# Mutating a Minibinder Against an IS110 Family Transposase: Worked Notes

The target is an IS110 family transposase from Gammaproteobacteria; the sequence shown may be one domain of it.

Target sequence: MNHVTLLGIDLAKDVFQLHGVNENGKKILGKKICRTELPQFSANLPPCKIAMEACGSSNYWARKFLSYGHEVSQISPHHVKPFVQGNKNDKNDAKAISIAAR

Starting binder sequence: MSSRRRRRVEEVEDEVDGFLEEALEEAFEDLPPKLRKRAYKRLRKTARHLRRIARRLEERGDEHLLERMRLYAFLAARRVVREVRQ

A model of the two together, with the target as the first chain:
């Protein structure tokens, strides 16, 4: 029960950040891993759900993770990127700062 | 029922803020201190966006809401770090 059931991967150029949670949603894994080491690490990981932001390289990685027995989710960027166009004034920044200061 | 849902939504929003703070602290290991203020400024917009998503998921009764939001917070924090480095 204390094993990774959901693994989030930040796909970068050479070093990827891993974020693993258990069945209860508690973080139990946080590490950096080199691109060349990720295949072996994920192949040795017991089957789980792997999620990453959809991007140019995510299809390649999704196929690899699927071949190792994992479930794969590719997350749309608009779920993780706020709308920022046209909202560059000081009034918006002040409001956001006030909310976060709480 | 309606006020119970409002309180649950507020609790979910607090959880999302915590997920994002945790994820950002992890990401700050990769960020020079001089850029952290800029990251915090972007964090506020990100937190508002994630809370809105969480409210929609709670209103729908999504059974995997916290799992999704923890993942969204992780990915959003990584994106904020990339953006402030540009």
């Amino acid at each position: 029960m204390n094993h990774v059931t959901l693994l989030g991967i930040d796909l970068a150029k050479d070093v990827f950040q891993l974020h693993g949670v258990n069945e209860n949603g508690k973080k139990i894994l946080g590490k950096k891993i080199c691109r060349t080491e990720l295949p072996q690490f994920s192949a040795n990981l017991p089957p789980c759900k792997i999620a990453m932001e959809a991007c140019g390289s995510s299809n390649y990685w999704a196929r690899k993770f699927l071949s190792y027995g994992h479930e794969v989710s590719q997350i749309s960027p608009h779920h993780v990127k706020p709308f920022v166009q046209g909202n560059k004034n000081d009034k918006n920044d002040a409001k956001a700062i006030s909310i976060a200061a709480r | 029922m309606s006020s119970r849902r409002r309180r649950r939504v507020e609790e979910v929003e607090d959880e999302v803020d915590g997920f994002l703070e945790e994820a950002l602290e992890e990401a700050f290991e990769d960020l020079p201190p001089k850029l952290r203020k800029r990251a915090y400024k972007r964090l506020r917009k990100t937190a508002r966006h994630l809370r809105r998503i969480a409210r929609r998921l709670e209103e729908r009764g999504d059974e995997h809401l916290l799992e999704r939001m923890r993942l969204y917070a992780f990915l959003a924090a990584r994106r904020v770090v990339r953006e402030v480095r540009q």

Every structure and every change in binding described here is computed from models, not measured at the bench, so read each as a prediction.

Mutant 1. Relative to the working design, here the starting binder, valine in place of Leu71 with tyrosine in place of Phe74 probably binds worse. Both positions are on the binder's helix 3. Leu71 lies against the target's Leu6, Ala51 and Ile75, and Phe74 against its Gly8, Ile9, Asp10, Gln17 and His19. The mutant has no reliably modelled placement, so its new contacts can't be read. Tyrosine brings a polar hydroxyl to a spot filled by a purely apolar ring, which may matter, but the pair can't be separated. The working design is unchanged.

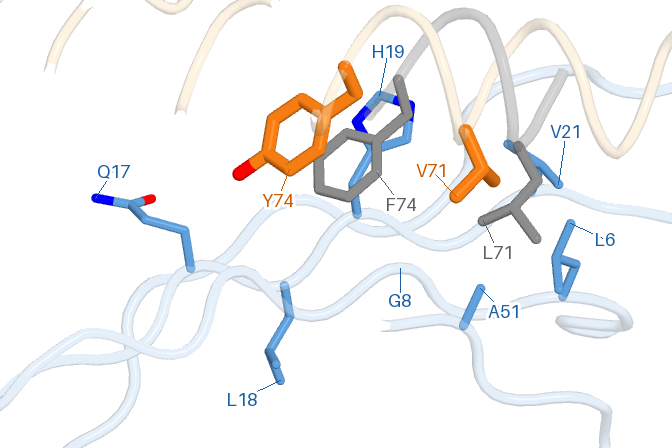
Valine in place of Leu71 and tyrosine in place of Phe74, near the target's Leu6, Gly8, Gln17, His19 and Ala51; the old side chain is gray, the new one orange and the target's residues blue. These views use one predicted model apiece and draw its polar contacts as dashes; the text goes by what most predictions agree on, which may be fewer bonds.

Mutant 2. Against the target, arginine in place of Lys45, leucine in place of Ile53 and serine in place of Ala76 together make for a better binder, by prediction. Lys45, on helix 2, only grazes the target's Pro82, Val84 and Asn87; Arg45 settles against its Phe83. Leu53, also on helix 2, keeps the contact with the target's His79. On helix 3, Ser76 trades apolar contact with Val80 for a hydrogen bond to that residue's backbone. Arginine's flat, charged end can stack on an aromatic ring, a plausible contribution, though no single mutation earns the credit. All three are carried forward.

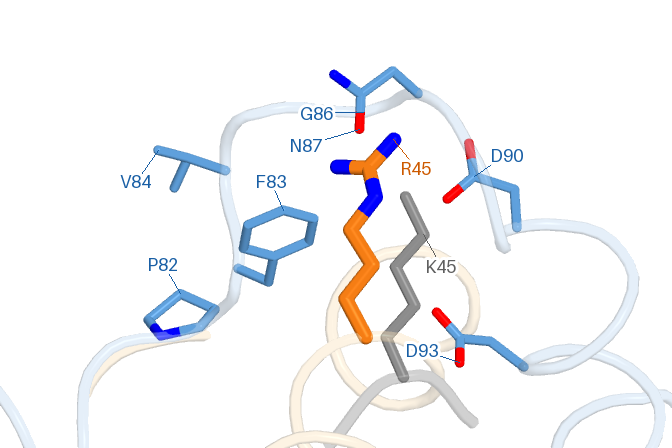
Arginine in place of Lys45, near the target's Pro82, Phe83, Val84 and Asn87.

Mutant 3. Where tyrosine replaces His49, this binder's predicted affinity slips. His49, on helix 2, hydrogen-bonds to the backbone of the target's His78 and His79. Tyr49 keeps the bond at His78 and lies against His79, but loses the bond to His79's backbone. Elsewhere, the binder's Tyr72 leaves the target's Val80. The added ring contact apparently doesn't repay these losses. His49 stays.

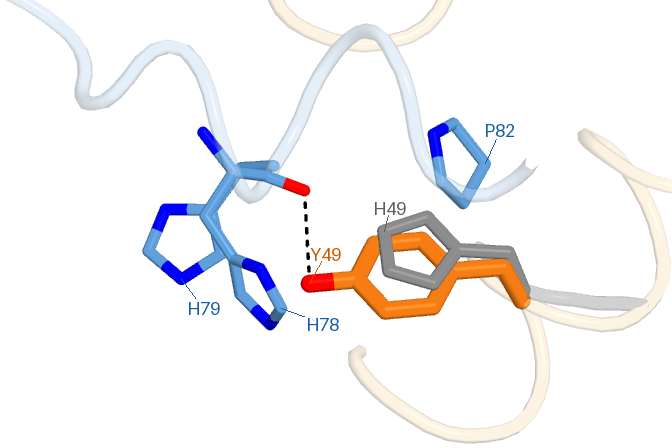
Tyrosine in place of His49, near the target's His78, His79 and Pro82, with the old binder laid onto the new pose.

Mutant 4. For binding to the target, lysine in place of Leu24 plus alanine in place of Glu67 is predicted to be strongly harmful. Leu24, on helix 1, only brushes the target's Ile99. Glu67, on helix 3, does more: it lies against Leu6 and forms a salt bridge with Lys49. The mutant's placement is too uncertain to show what replaces these contacts. Alanine can't pair with Lys49's charge, which may contribute, but this mutant alone doesn't divide the blame. Neither mutation is kept.

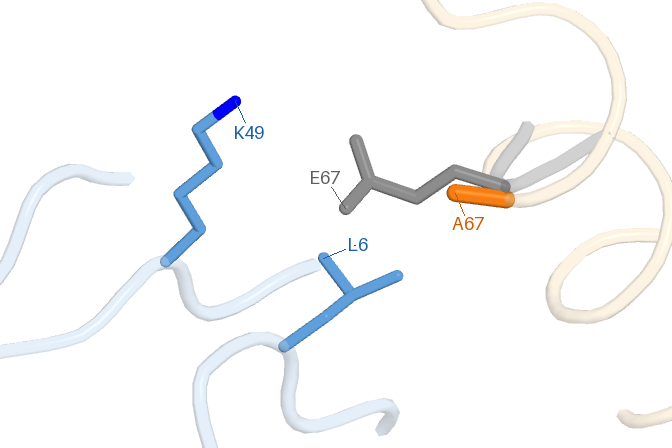
Alanine in place of Glu67, near the target's Leu6 and Lys49, with the variant laid onto the earlier design's pose.

Mutant 5. Consider tyrosine in place of Arg42, lysine in place of Arg70 and proline in place of Arg82, which together are expected to worsen binding greatly. Arg42, on helix 2, has no steady contact with the target. On helix 3, Arg70 lies against the target's Val21 and hydrogen-bonds to Gly25's backbone, while Arg82 forms a salt bridge with Asp10. The new contacts can't be read with any assurance. Proline fits poorly within a helix and carries no charge for Asp10, so it is one suspect among three. The working design stands.

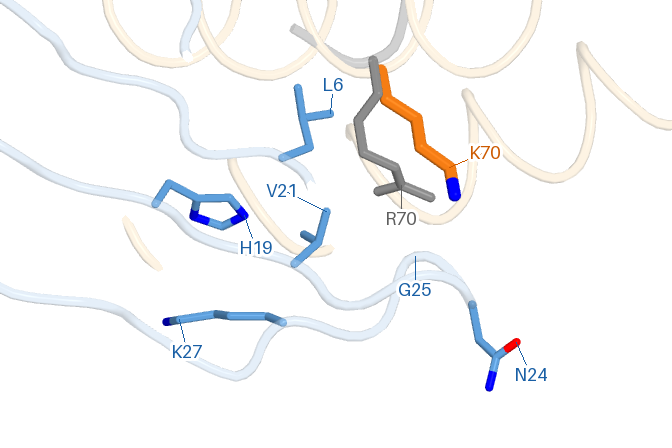
Lysine in place of Arg70, near the target's Val21, Gly25 and Lys27.

Mutant 6. Binding of this binder to the target, given alanine in place of Glu67 alone, is predicted to drop sharply. Ala67 merely grazes the target's Leu6, Val21 and Gly25, and the salt bridge to Lys49 is gone. The binder also shifts: His49 loses its bond to His78's backbone, and Leu53 and Tyr72 both leave the target's His79, although Leu71 gains Gly8. The lost charge pairing is a likely part of the cause. This mutation alone could therefore account for much of the fall in mutant 4. Glu67 remains.

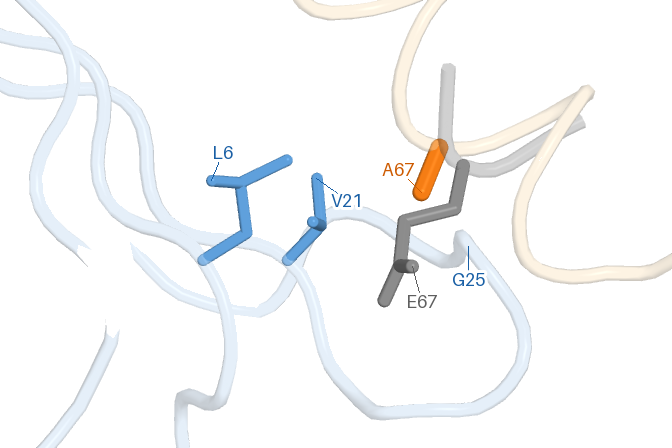
Alanine in place of Glu67, near the target's Leu6, Val21 and Gly25, with the old binder laid onto the new pose.

Mutant 7. Relative to the working design, tyrosine in place of Arg44, tyrosine in place of Arg70 and asparagine in place of Arg79 together probably bind far worse. Arg44, on helix 2, lies against the target's Ile97. Arg70 keeps its contacts with Val21 and Gly25's backbone, and Arg79, on helix 3, forms a salt bridge with Glu53 while resting on Lys81 and Pro82. The replacements have no dependable modelled contacts. Three positive charges vanish at once, one of them paired with Glu53, but the individual shares are unknown. All three arginines stay.

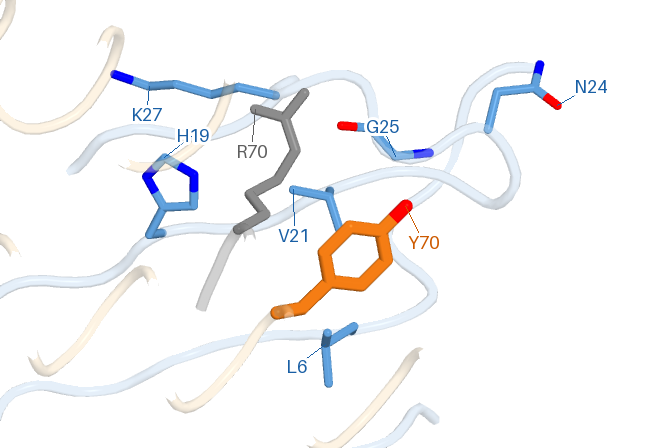
Tyrosine in place of Arg70, near the target's His19, Val21, Gly25 and Lys27.

Mutant 8. Against the target, valine in place of Leu71 with lysine in place of Arg82 makes for a better binder, by prediction. Val71 keeps contact with the target's Leu6 and gains Val21, giving up Ala51 and Ile75. Lys82 keeps the salt bridge with Asp10 and adds a hydrogen bond to Leu11's backbone. The binder shifts, so Glu67 now reaches Thr5 and Val21, while His49 loses both its backbone bonds. Retaining a positive charge opposite Asp10 probably helps, though the two mutations aren't isolated. Both are carried forward.

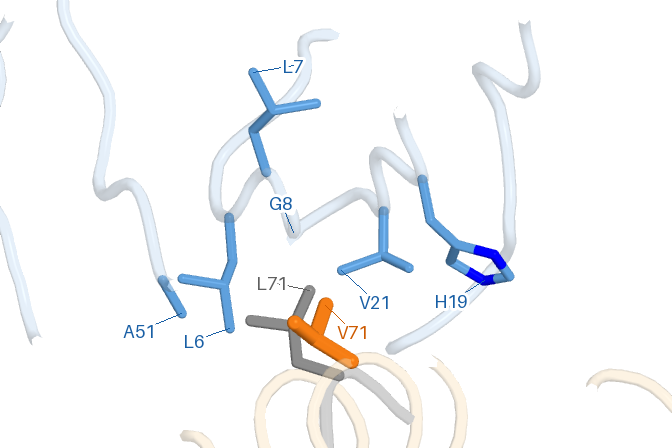
Valine in place of Leu71, near the target's Leu6, Val21 and Ala51, with the old binder laid onto the new pose.

Mutant 9. Where lysine replaces Leu57, this binder's predicted affinity slips. Leu57, on helix 2, only grazes the target's Ile97, and Lys57 makes no steady contact at all. A charged side chain has little to gain beside an apolar isoleucine, which may explain the loss. Leu57 stays.

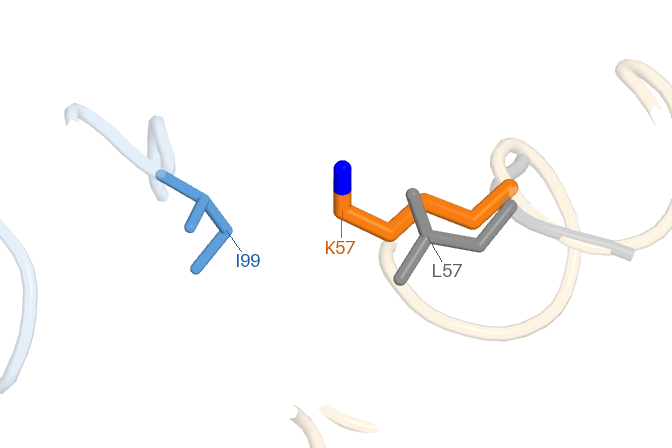
Lysine in place of Leu57, near the target's Ile99, with the old binder laid onto the new pose.

Mutant 10. For binding to the target, alanine in place of Glu67 is predicted to be beneficial, the reverse of mutant 6. The surroundings have changed: in the working design Glu67 hydrogen-bonds to Thr5 and lies against Leu6 and Val21, with no salt bridge to Lys49. Ala67 only brushes Leu6, Val21, Asn22, Glu23 and Gly25, and the binder shifts again. Perhaps a small apolar residue sits more easily beside Leu6 and Val21 once no charge pair is at stake. Ala67 is carried forward.

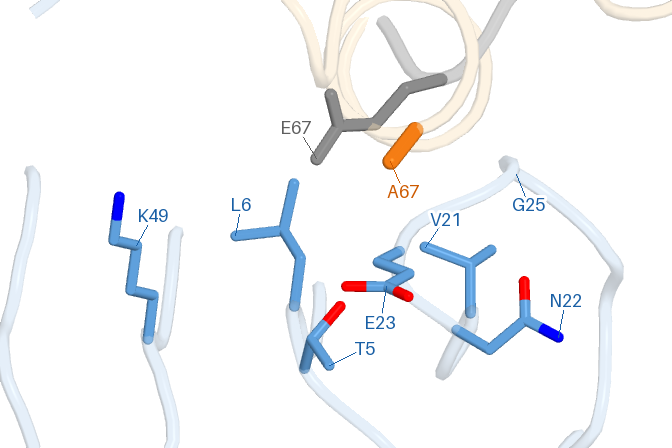
Alanine in place of Glu67, near the target's Thr5, Leu6, Val21 and Lys49.

Mutant 11. Consider methionine in place of Arg56, histidine in place of Tyr72 and valine in place of Leu75, which together are expected to worsen binding greatly. Arg56, on helix 2, only grazes the target's Ile97. On helix 3, Tyr72 lies against Ile75, and Leu75 against Ala51, Met52 and Ile75. The mutant's own contacts are unresolved. Both helix 3 replacements offer less apolar surface to this greasy patch, a reasonable but unseparated explanation. None is kept.

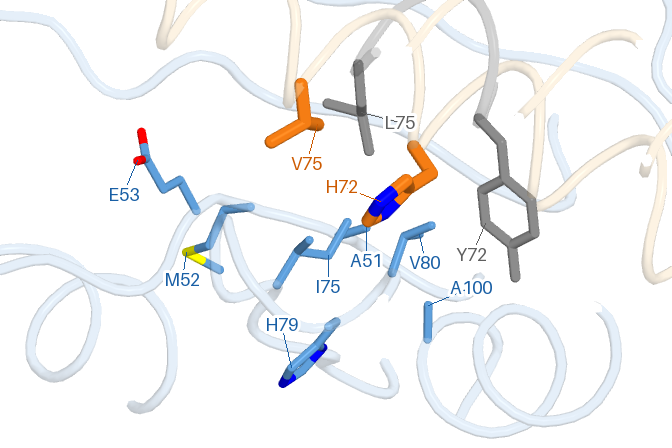
Valine in place of Leu75 and histidine in place of Tyr72, near the target's Ala51, Met52, Ile75 and Val80.

Mutant 12. Binding of this binder to the target, given tyrosine in place of His49, is predicted to stay about level. In mutant 3 the same mutation cost a backbone hydrogen bond; here His49 merely grazes the target's His79, so there is little to lose. Tyr49 lies more fully against His79, apparently without much benefit. The working design keeps His49.

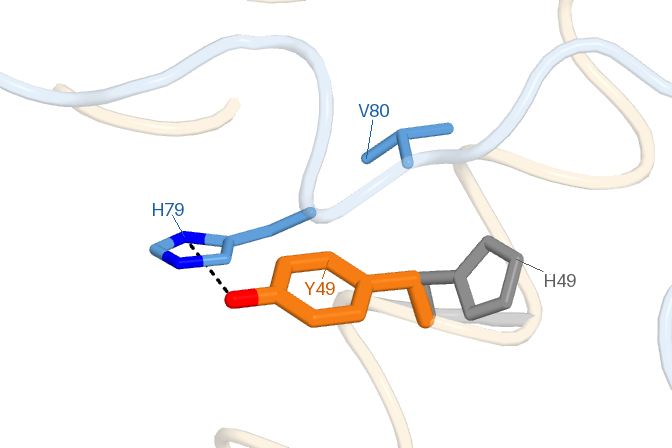
Tyrosine in place of His49, near the target's His79 and Val80, with the old binder laid onto the new pose.

Mutant 13. Relative to the working design, tryptophan in place of Tyr40, tyrosine in place of His49 and glutamate in place of Arg68 together probably bind far worse. Position 40, on helix 2, has no steady target contact before or after, and position 49 only grazes His79. On helix 3, Arg68 sits near the like charge of the target's Lys49, whereas Glu68 just brushes Leu6. Removing that repulsion might have seemed helpful, so the contacts don't explain the drop. Since mutant 12 is near neutral, His49 is an unlikely main culprit. Nothing is carried forward.

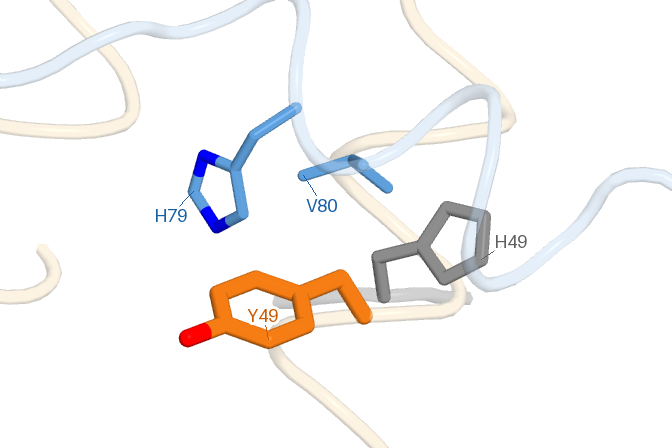
Tyrosine in place of His49, near the target's His79 and Val80, with the old binder laid onto the new pose.

Mutant 14. Against the target, tyrosine in place of Leu53, methionine in place of Ala67 and glutamine in place of Arg70 together make for a worse binder, by prediction. Leu53's faint touch on Ile97 disappears. Met67 gains fuller contact with Thr5, Leu6 and Glu23. Gln70 keeps the bond to Gly25's backbone and the contact with Val21, but exchanges Lys27 for His19. The binder shifts, and the contacts alone don't settle why it fares worse. The working design stands.

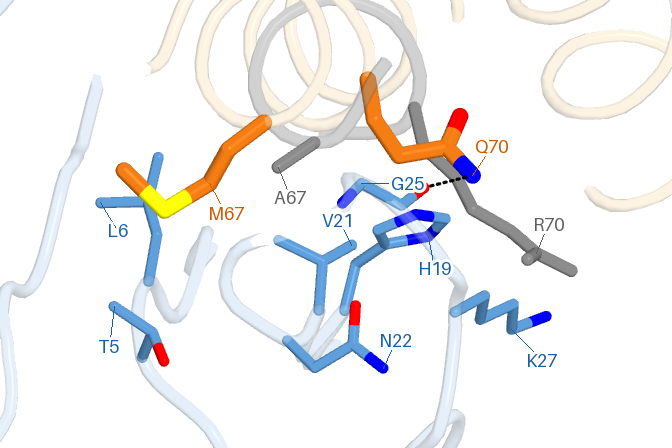
Glutamine in place of Arg70 and methionine in place of Ala67, near the target's Thr5, Leu6, Val21 and Gly25.

Mutant 15. Where glutamine replaces Leu75, this binder's predicted affinity falls steeply. Leu75 lies against the target's Ala51, Met52 and Ile75; the mutant has no trustworthy placement. Glutamine's polar end is poorly suited to an apolar patch, the likeliest reason. With only one mutation made, the loss belongs to this position. Leu75 stays.

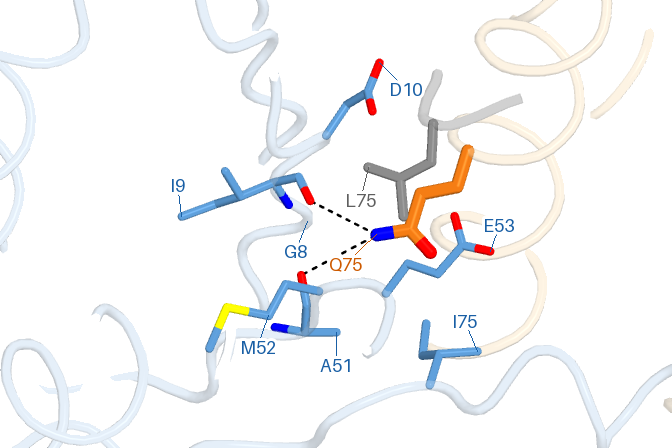
Glutamine in place of Leu75, near the target's Ala51, Met52 and Ile75.

Mutant 16. For binding to the target, aspartate in place of Glu22 with methionine in place of Arg79 is predicted to be harmful. Glu22, on helix 1, grazes the target's His19 and Lys27, and Asp22 has no steady contact. Met79 still touches Glu53 but can't form Arg79's salt bridge with it, and it swaps Val80 for Pro77. Lys82 picks up a salt bridge with Glu53, apparently not enough to compensate. The loss of Arg79's charge is a plausible factor, not an isolated one. Neither mutation is kept.

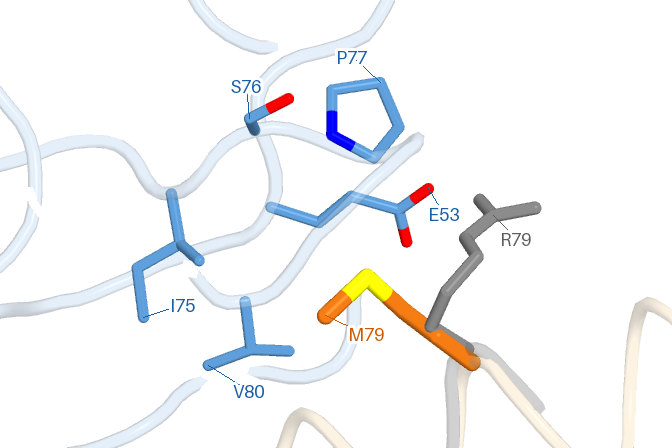
Methionine in place of Arg79, near the target's Glu53, Pro77 and Val80.

The best design overall is mutant 10, predicted to bind far better than the starting binder. It carries Arg45, Leu53, Ala67, Val71, Ser76 and Lys82.

Final binder sequence: MSSRRRRRVEEVEDEVDGFLEEALEEAFEDLPPKLRKRAYKRLRRTARHLRRLARRLEERGDEHLLARMRVYAFLSARRVVKEVRQ

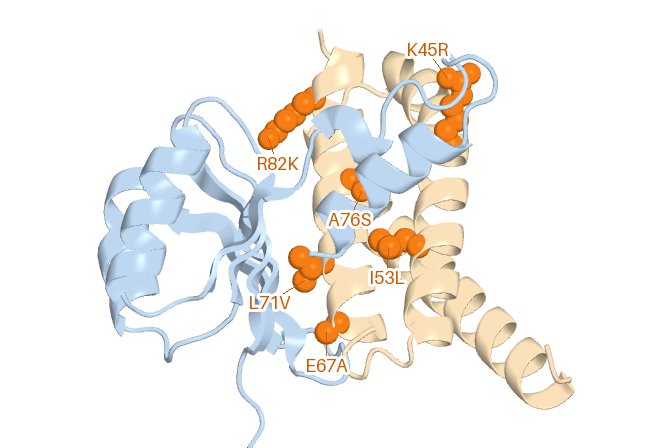
The whole final complex, with the target pale blue, the binder pale orange, and the side chains that differ from the start as orange spheres.

What this target wants from a binder, as far as the predictions go, is a helix 3 that matches apolar strands ringed by charge. The clearest lesson is position 75, which favors leucine against Ala51, Met52 and Ile75; glutamine there is strongly disfavored. Position 74 holds a phenylalanine against Gly8 to His19, and position 71 accepts valine beside Leu6 and Val21. Position 67 depends on context: glutamate is favored while it pairs with Lys49, alanine once it doesn't.

Around that core, positive side chains suit the acidic residues: Arg78 and Lys82 face Asp10, and Arg79 faces Glu53. Arg70 reaches Gly25's backbone, and Glu26 on helix 1 pairs with Lys27. Arg78 and Glu26 are never mutated, and positions 70, 79 and 82 change only in combinations, so their individual worth remains an inference. On helix 2, the predictions favor keeping Leu57 apolar, while position 49 matters little in the final setting. Avoid putting polar groups on the apolar patch, giving up charge pairs, or assuming that a mutation's effect survives a shift in how the binder sits.